Researcher: The target is a glutaredoxin from Myxococcota: MKLALYKYDTCGYCARVLRTIRSMGLEDRIELRDVLRDPARREELFEARGRGTVPVLRIEDDAGAVRWMGESRDIVTWLETTFG

The starting antibody Fv has these heavy and light chains: VH: EVQLVQSGAEVKKPGESLKISCQAFGYTFTDYRIEWIRQMPGQGLEWIGLIRTWNGKINYNENFKGQATLSADKSSSTAYLQWSSLKASDTAMYFCARLGLGTNPPGALAYWGQGTMVTVSS VL: DVVMTQTPLSLPVTPGEPASISCTSGQSLVYSDGNNYLHWYLQKPGQSPKLLIYKASNRASGVPDRFSGSGSGTDFTLKISRVEAEDVGVYFCSQQVKRPYTFGQGTKLEIK

Computed backbone of the complex, before any changes:
């Protein structure tokens, strides 16, 4: 399973997700993809979702299937129910 | 394909200990916690606890704390359930299970081992 | 512990007829995300439990659409629109809101 969080540094909703990642000790399990610092990451997000809204958690299972999860509350719940 | 393969059936006497294995196949073992559930004959299911395979942290059902011990071996992709000082009332089918993640249903136990029957006779 | 109560405990059904199983919890199963963390499993004879319905109303992969789940809060229902012979087994509801996670007593569905 590969996990990536699409975010930028001043995003308030992203900060909620980042605090959860830190409190749960998940920093080494989730790749951070900054959509302002890296234009390629913004393009990936736009191609996948039709918009650049963050935060988005990209979830890739071991078979290579990808799920794109928006909404900071839903991402936080997924982290808590999956890794808690 | 995700599989959880458990060790074979065991017959024990009261006071003996138990160690059941649950070997994971078809996925990255350290990405997913393992949960343990038992089923006494003719009865429902009881949650024993869970172990986070990436860091070894555990949550036990308080009813089994002090009796059950969970562990995981990353190098063999194997989780273990140990039970000290077995009683006849510990006769049950013991299951390991994993959550469905990614495109699978989140938050529910989607993958179950085949079960290990443990018979404790006095 | 959150007590999960199933009714009926035994459910004989004629093939082709509908079936309904009730599950009631001792407290609300609504999590902070607004979802109900109530799951349904089927244990066929001699097998491990198999996930049927997750979060009250979502069918797991490969589950026929004759299975449906409904309800919220403390009261939940599993329905089978037309029972088939392969549906025989014990049905369990389960909560995943508060540890220890708990299960209903089971409902044994049989063909009469």
């Amino acid at each position: 399973m590969k996990l990536a969080l699409y975010k930028y540094d001043t995003c308030g909703y992203c900060a909620r997700v980042l605090r959860t990642i830190r409190s749960m000790g998940l920093e080494d399990r989730i790749e951070l993809r900054d959509v302002l610092r890296d234009p390629a990451r913004r393009e990936e997000l736009f191609e996948a979702r039709g918009r650049g809204t963050v935060p988005v958690l990209r979830i890739e299972d071991d078979a290579g299937a990808v799920r794109w999860m928006g909404e900071s509350r839903d991402i936080v719940t997924w982290l808590e129910t999956t890794f808690g | 394909e995700v599989q959880l393969v458990q060790s074979g059936a065991e017959v024990k006497k009261p006071g003996e200990s138990l160690k059941i294995s649950c070997q994971a196949f078809g996925y990255t073992f350290t990405d997913y916690r393992i949960e343990w559930i038992r089923q006494m004959p003719g009865q429902g299911l009881e949650w024993i606890g869970l172990i986070r395979t990436w860091n070894g942290k555990i949550n036990y059902n308080e009813n089994f704390k002090g009796q059950a011990t969970l562990s995981a071996d990353k190098s063999s992709s194997t989780a273990y359930l140990q039970w000290s000082s077995l009683k006849a009332s510990d006769t049950a089918m013991y299951f390991c299970a994993r959550l469905g993640l990614g495109t699978n249903p989140p938050g529910a136990l989607a993958y179950w081992g085949q079960g290990t029957m443990v018979t404790v006779s006095s | 512990d959150v007590v999960m109560t199933q009714t009926p405990l035994s459910l004989p059904v004629t093939p082709g007829e509908p079936a309904s199983i009730s599950c009631t919890s001792g407290q609300s199963l609504v999590y902070s995300d607004g979802n109900n963390y109530l799951h349904w499993y089927l244990q066929k004879p001699g097998q491990s439990p198999k996930l049927l319905i997750y979060k009250a109303s979502n069918r797991a992969s490969g589950v026929p659409d004759r299975f449906s789940g409904s309800g919220s809060g403390t009261d939940f229902t599993l329905k089978i629109s037309r029972v088939e012979a392969e549906d025989v087994g014990v049905y369990f509801c389960s909560q995943q809101v508060k540890r220890p996670y708990t299960f209903g007593q089971g409902t044994k569905l049989e063909i009469k």

Numbering runs sequentially along each chain. Where does the antibody sit?

Modeller: It lies against the target's last helix, around Thr77 to Phe83, and the terminal Gly84, also reaching target Met1, Arg29 and Asp62. All structures and binding effects here are model predictions, and experiments might disagree.

Researcher: The first candidate changes heavy Leu50 to Tyr, in CDR-H2. What happens?

Modeller: It is a large predicted loss. The leucine only grazes target Gly84, and with tyrosine the complex has no reliable pose. The larger ring may not fit there.

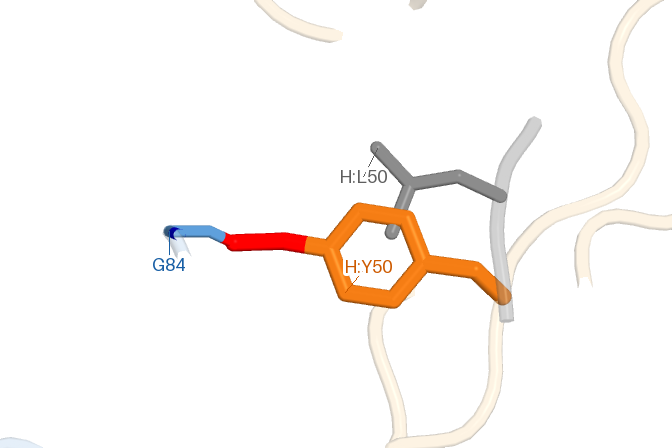
Heavy Leu50 to Tyr beside target Gly84, with the old side chain gray, the new one orange and target residues blue. Each close-up shows one of several predicted models, with close polar atoms joined by dashes; only those that persist from model to model count as bonds in the text.

Researcher: What about light Arg99 to Pro, in CDR-L3?

Modeller: Predicted binding is reduced. Arginine hydrogen-bonds to the backbone of target Gly84, whereas proline makes no lasting contact. Proline cannot donate that bond and may also constrain the loop.

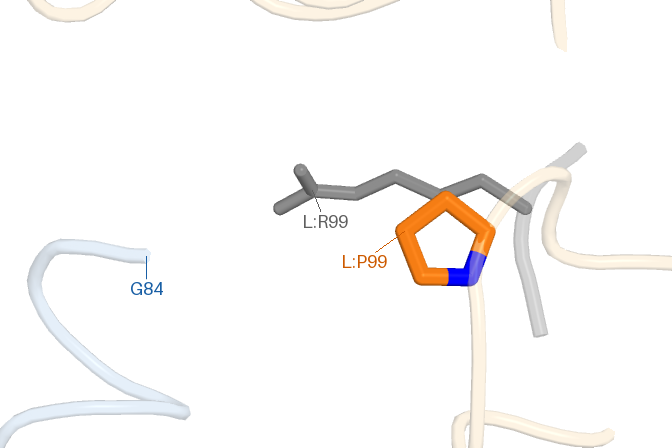
Light Arg99 to Pro near target Gly84.

Researcher: And heavy Arg33 to Pro, in CDR-H1?

Modeller: That is expected to hurt. The arginine hydrogen-bonds to the backbone of target Thr81 and Gly84, and the proline candidate's placement is uncertain. Helix ends expose carbonyl oxygens, which plausibly suit a long, positively charged donor.

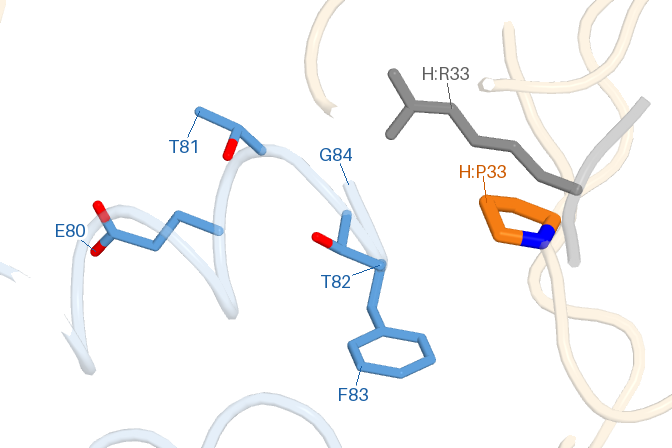
Heavy Arg33 to Pro beside target Glu80 through Gly84.

Researcher: Suppose we combine heavy Thr28 to Phe with heavy Arg33 to Val.

Modeller: The pair scores far below the baseline, with no dependable pose. In the baseline, heavy Thr28 hydrogen-bonds through its backbone to target Asp62. Valine cannot replace the arginine's bonds to the helix end, but either mutation could contribute.

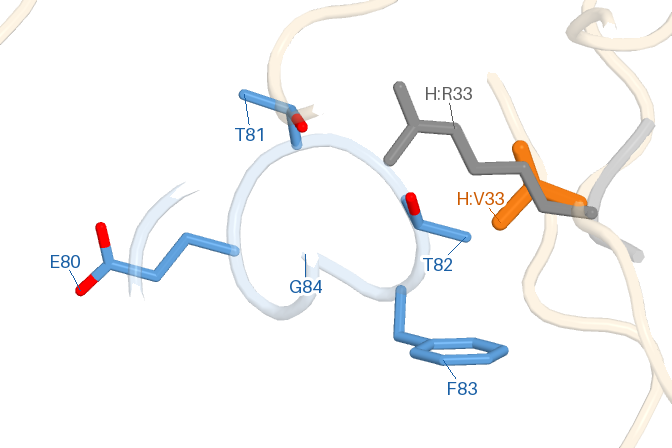
Heavy Arg33 to Val near target Glu80 through Gly84, with the variant laid onto the earlier pose.

Researcher: How does light Asp33 to Asn fare, in CDR-L1?

Modeller: It gives a predicted loss. Aspartate rests against target Thr77, while the asparagine candidate has no well-defined pose. Their shapes are similar, so charge may matter, though that contact doesn't explain why.

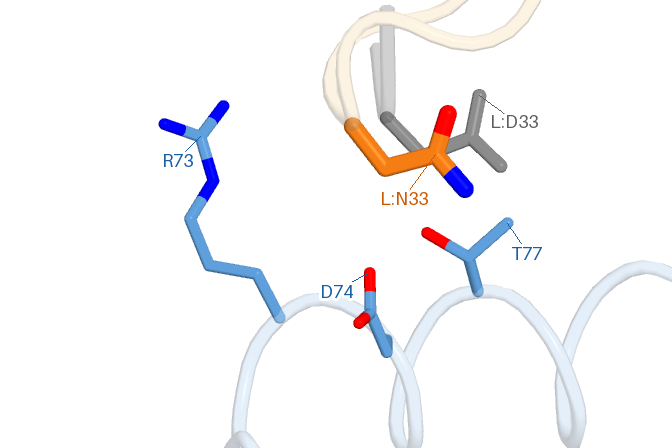
Light Asp33 to Asn near target Arg73, Asp74 and Thr77.

Researcher: What does heavy Gly102 to Leu do, in CDR-H3?

Modeller: Predicted binding is greatly improved. Glycine has no stable contact, but leucine packs against target Ile59, Asp61, Ala65, Val66 and Arg67, and neighbouring heavy Leu101 now reaches Ile59 too. The new side chain probably buries nonpolar surface on these strands, including the carbon portions of the charged residues. This becomes the baseline.

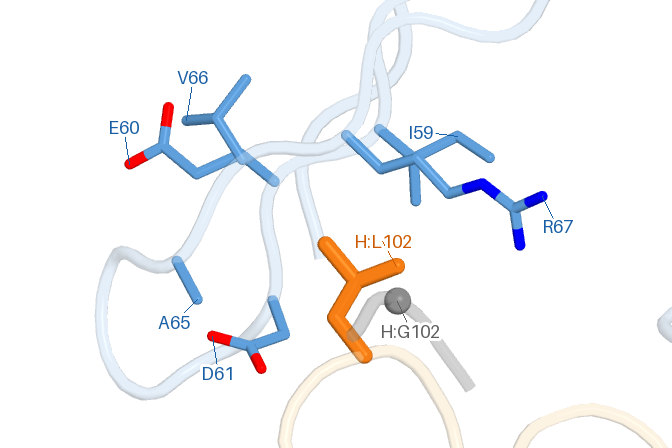
Heavy Gly102 to Leu among target Ile59, Glu60, Asp61, Ala65, Val66 and Arg67.

Researcher: Take heavy Tyr27 to Ser together with light Tyr31 to Gln.

Modeller: Together they are expected to hurt badly. Heavy position 27 only brushes target Asp62 either way. Light Tyr31 packs on target Thr77 and hydrogen-bonds to Glu80, whereas glutamine just skims Thr81. Heavy Leu101 also loses target Ile59, and light Asp33 nears the like-charged target Asp74. Weaker packing on the helix is a plausible cause, but the mutations aren't separated.

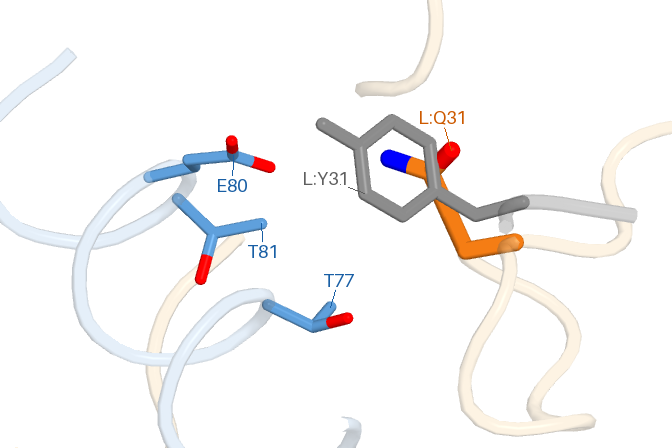
Light Tyr31 to Gln beside target Thr77, Glu80 and Thr81.

Researcher: And heavy Tyr32 to Leu, in CDR-H1?

Modeller: That is a predicted gain, and it becomes the baseline. Tyrosine packs on target Met1, while leucine makes only glancing contact with target Arg29 and Thr82. Heavy Thr28 adds a side-chain hydrogen bond to target Asp62, and light Asp33 meets target Arg73, though it also nears Asp74. Heavy Leu102 loses target Val66, and light Tyr37 loses target Thr81. The smaller residue may let the interface resettle, but these mixed changes give no clear explanation.

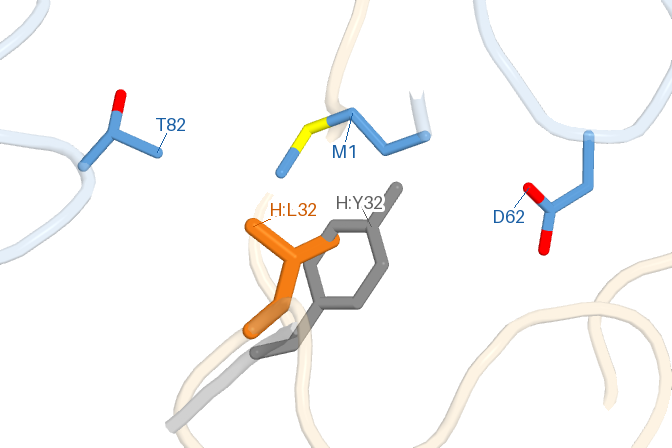
Heavy Tyr32 to Leu near target Met1, Asp62 and Thr82.

Researcher: What if we change heavy Arg33 to Asp?

Modeller: Predicted binding is sharply reduced, and the pose becomes unreliable. In this baseline, arginine bonds to the backbone of target Thr81, Thr82 and Gly84. Aspartate is short, cannot donate those bonds, and would put negative charge near carbonyl oxygens.

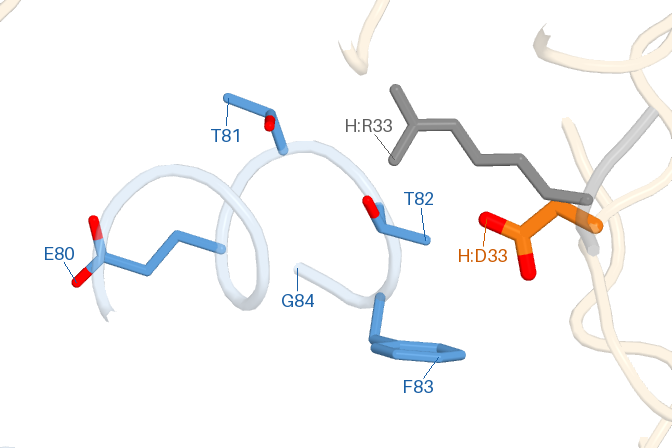
Heavy Arg33 to Asp beside target Glu80 through Gly84.

Researcher: How about heavy Pro105 to Gly with light Tyr31 to Arg?

Modeller: This candidate scores above the baseline and replaces it. Neither residue at heavy 105, in CDR-H3, holds a contact. Light Arg31 gives up the tyrosine's bond to target Glu80 but lies along both Thr77 and Thr81. Light Ser32 gains a hydrogen bond to target Thr77, and light Tyr37 regains target Thr81.

Meanwhile, heavy Pro106 leaves target Thr81, light Asp33 leaves target Arg73, and light Arg99 loses its bond to target Gly84. CDR-L1 may fit the helix better, or glycine may relax CDR-H3, so neither mutation gets sole credit.

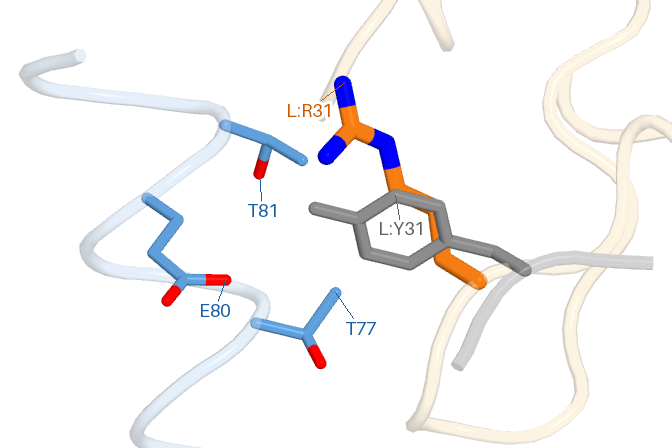
Light Tyr31 to Arg beside target Thr77, Glu80 and Thr81.

Researcher: What comes of light Ser32 to Tyr plus light Asp33 to Thr?

Modeller: A large predicted loss. Tyrosine keeps a hydrogen bond to target Thr77, and both new residues pack on target Arg73. Threonine still touches Thr77 but lacks the aspartate's backbone bond to it and its packing on target Asp74. Light Arg31 also slips off Thr77, although light Arg99 recovers its bond to target Gly84. The pair may disturb how the loop sits on the helix.

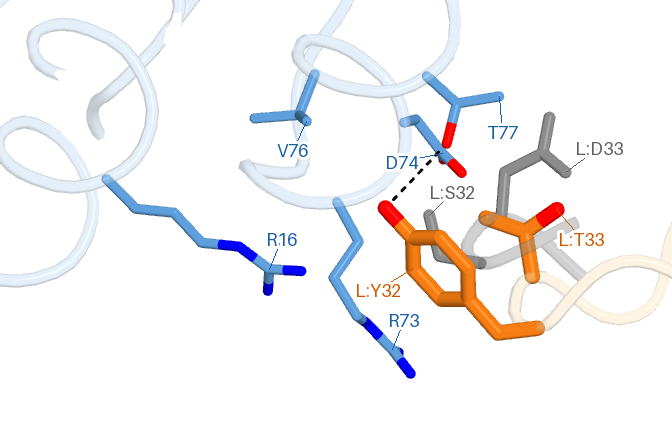
Light Ser32 to Tyr and Asp33 to Thr near target Arg16, Arg73, Asp74, Val76 and Thr77.

Researcher: And heavy Arg33 to Gln with light Tyr37 to Thr?

Modeller: They score far below the baseline. Glutamine merely grazes target Thr82 and Phe83, without the arginine's bonds to the Thr81 and Gly84 backbone. In CDR-L1, threonine loses the tyrosine's packing on target Thr77 and Thr81. Light Arg99 regains target Gly84, but both replacements seem too short for their predecessors' roles, and their effects can't be untangled.

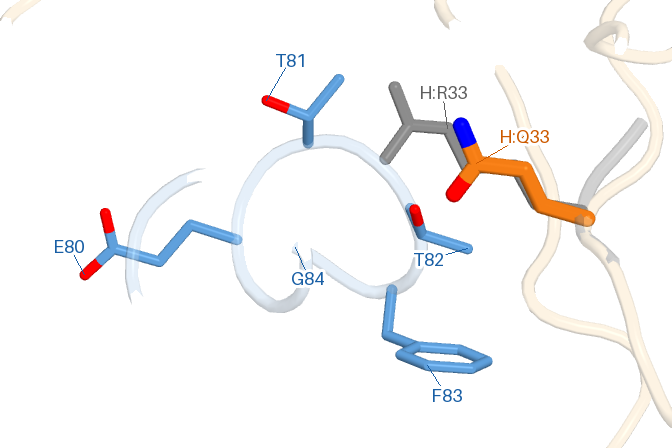
Heavy Arg33 to Gln beside target Glu80 through Gly84.

Researcher: What about light Tyr37 to Asn alone?

Modeller: It is expected to hurt. The ring covers target Thr77 and Thr81, a helical turn apart, while asparagine holds neither. Light Arg31 also loses Thr81, though light Arg99 again bonds to target Gly84. As with threonine, a small polar side chain probably cannot span this surface.

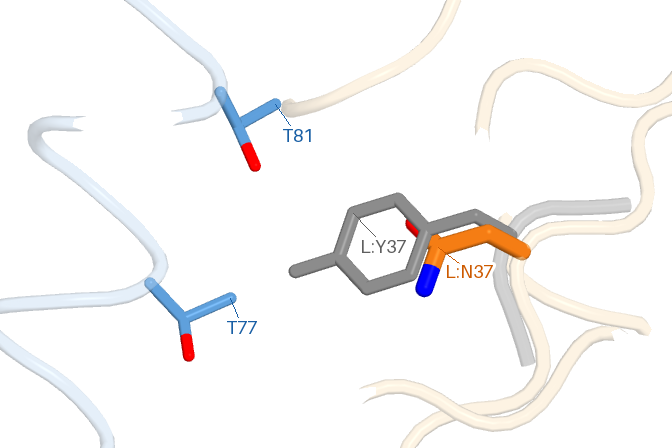
Light Tyr37 to Asn beside target Thr77 and Thr81.

Researcher: How does heavy Asp31 to Val compare, in CDR-H1?

Modeller: Predicted binding is reduced. Valine keeps the packing on target Met1 and the backbone bond to target Arg29, but loses the salt bridge to Arg29 and the hydrogen bond to Met1's backbone. Heavy Thr28 also loses its side-chain bond to target Asp62. These polar contacts apparently outweigh any repulsion between the aspartate and nearby Asp62.

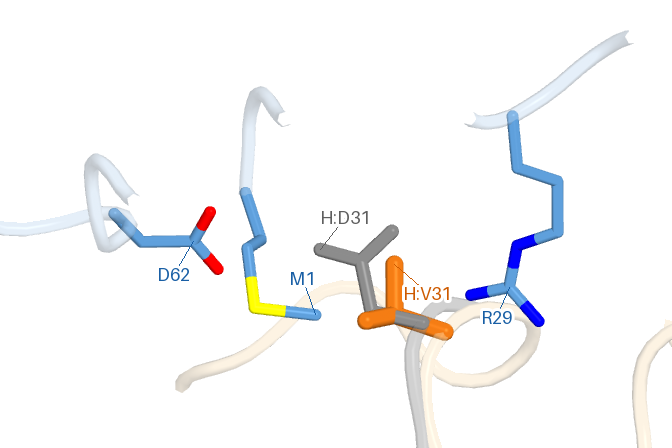
Heavy Asp31 to Val near target Met1, Arg29 and Asp62.

Researcher: Suppose we change light Asp33 to Gln.

Modeller: That scores below the baseline. Aspartate packs on target Asp74 and Thr77 and bonds to Thr77 through its backbone, whereas glutamine has no persistent contact. Light Ser32 loses its Thr77 bond too, while light Arg99 regains target Gly84. Removing the like charge beside Asp74 doesn't appear to compensate.

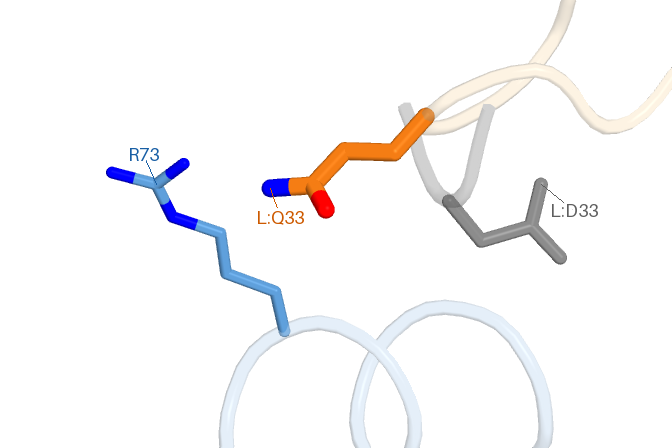
Light Asp33 to Gln near target Arg73, with the old binder laid onto the new pose.

Researcher: And light Asp33 to His?

Modeller: The result is a predicted loss. Histidine touches target Asp74 but drops the contacts with Thr77, even as light Arg99 bonds to target Gly84. Since asparagine and glutamine also fall short, aspartate's compact shape and charge together may position this loop.

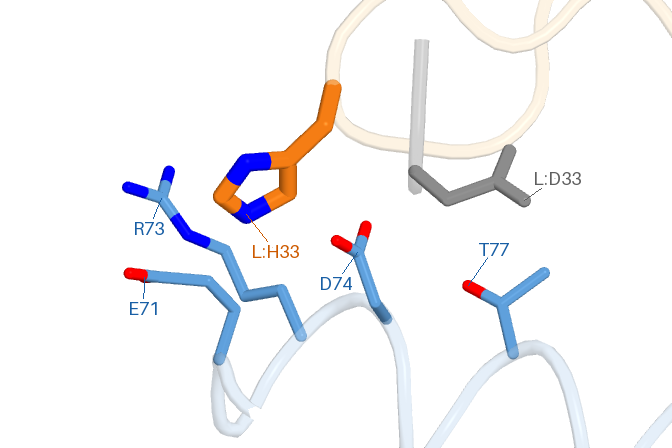
Light Asp33 to His near target Glu71, Arg73, Asp74 and Thr77.

Researcher: Which design comes out best overall?

Modeller: The one carrying heavy Tyr32 to Leu, heavy Gly102 to Leu, heavy Pro105 to Gly and light Tyr31 to Arg. Its predicted binding is far above the start's, and its interface is modelled with confidence.

Its sequences are: VH: EVQLVQSGAEVKKPGESLKISCQAFGYTFTDLRIEWIRQMPGQGLEWIGLIRTWNGKINYNENFKGQATLSADKSSSTAYLQWSSLKASDTAMYFCARLGLLTNGPGALAYWGQGTMVTVSS VL: DVVMTQTPLSLPVTPGEPASISCTSGQSLVRSDGNNYLHWYLQKPGQSPKLLIYKASNRASGVPDRFSGSGSGTDFTLKISRVEAEDVGVYFCSQQVKRPYTFGQGTKLEIK

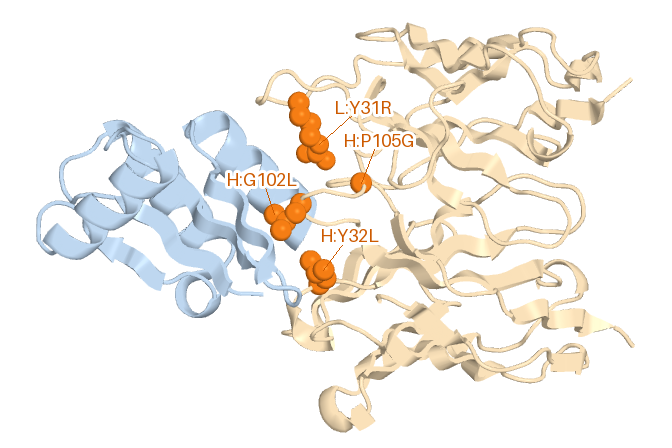
The final complex, with the target pale blue, the binder pale orange and side chains that differ from the start as orange spheres.

Researcher: So what does this target want from a binder?

Modeller: The predictions favor nonpolar packing from CDR-H3, with heavy Leu102 on target Ile59, Asp61, Ala65 and Arg67, and heavy Leu101 on target Met1 and Trp78. At the helix end, they favor a long, positive donor, heavy Arg33. Heavy Asp31 supplies the negative partner for target Arg29, and leucine is preferred to tyrosine at heavy 32. Heavy Arg52 on target Gly84 and heavy Trp54 on target Arg29 and Phe83 also contribute contacts, but are never varied.

Along target Thr77 and Thr81, the predictions favor the broad ring of light Tyr37, with light Ser32 and Asp33 hydrogen-bonding to Thr77. Light Arg31 fits there too, though its gain comes paired with heavy Gly105.

They argue against tyrosine at heavy 50, proline at light 99, small polar residues at light 37, and replacing heavy Arg33. They also discourage removing heavy Asp31 or light Asp33 merely because a like charge lies nearby.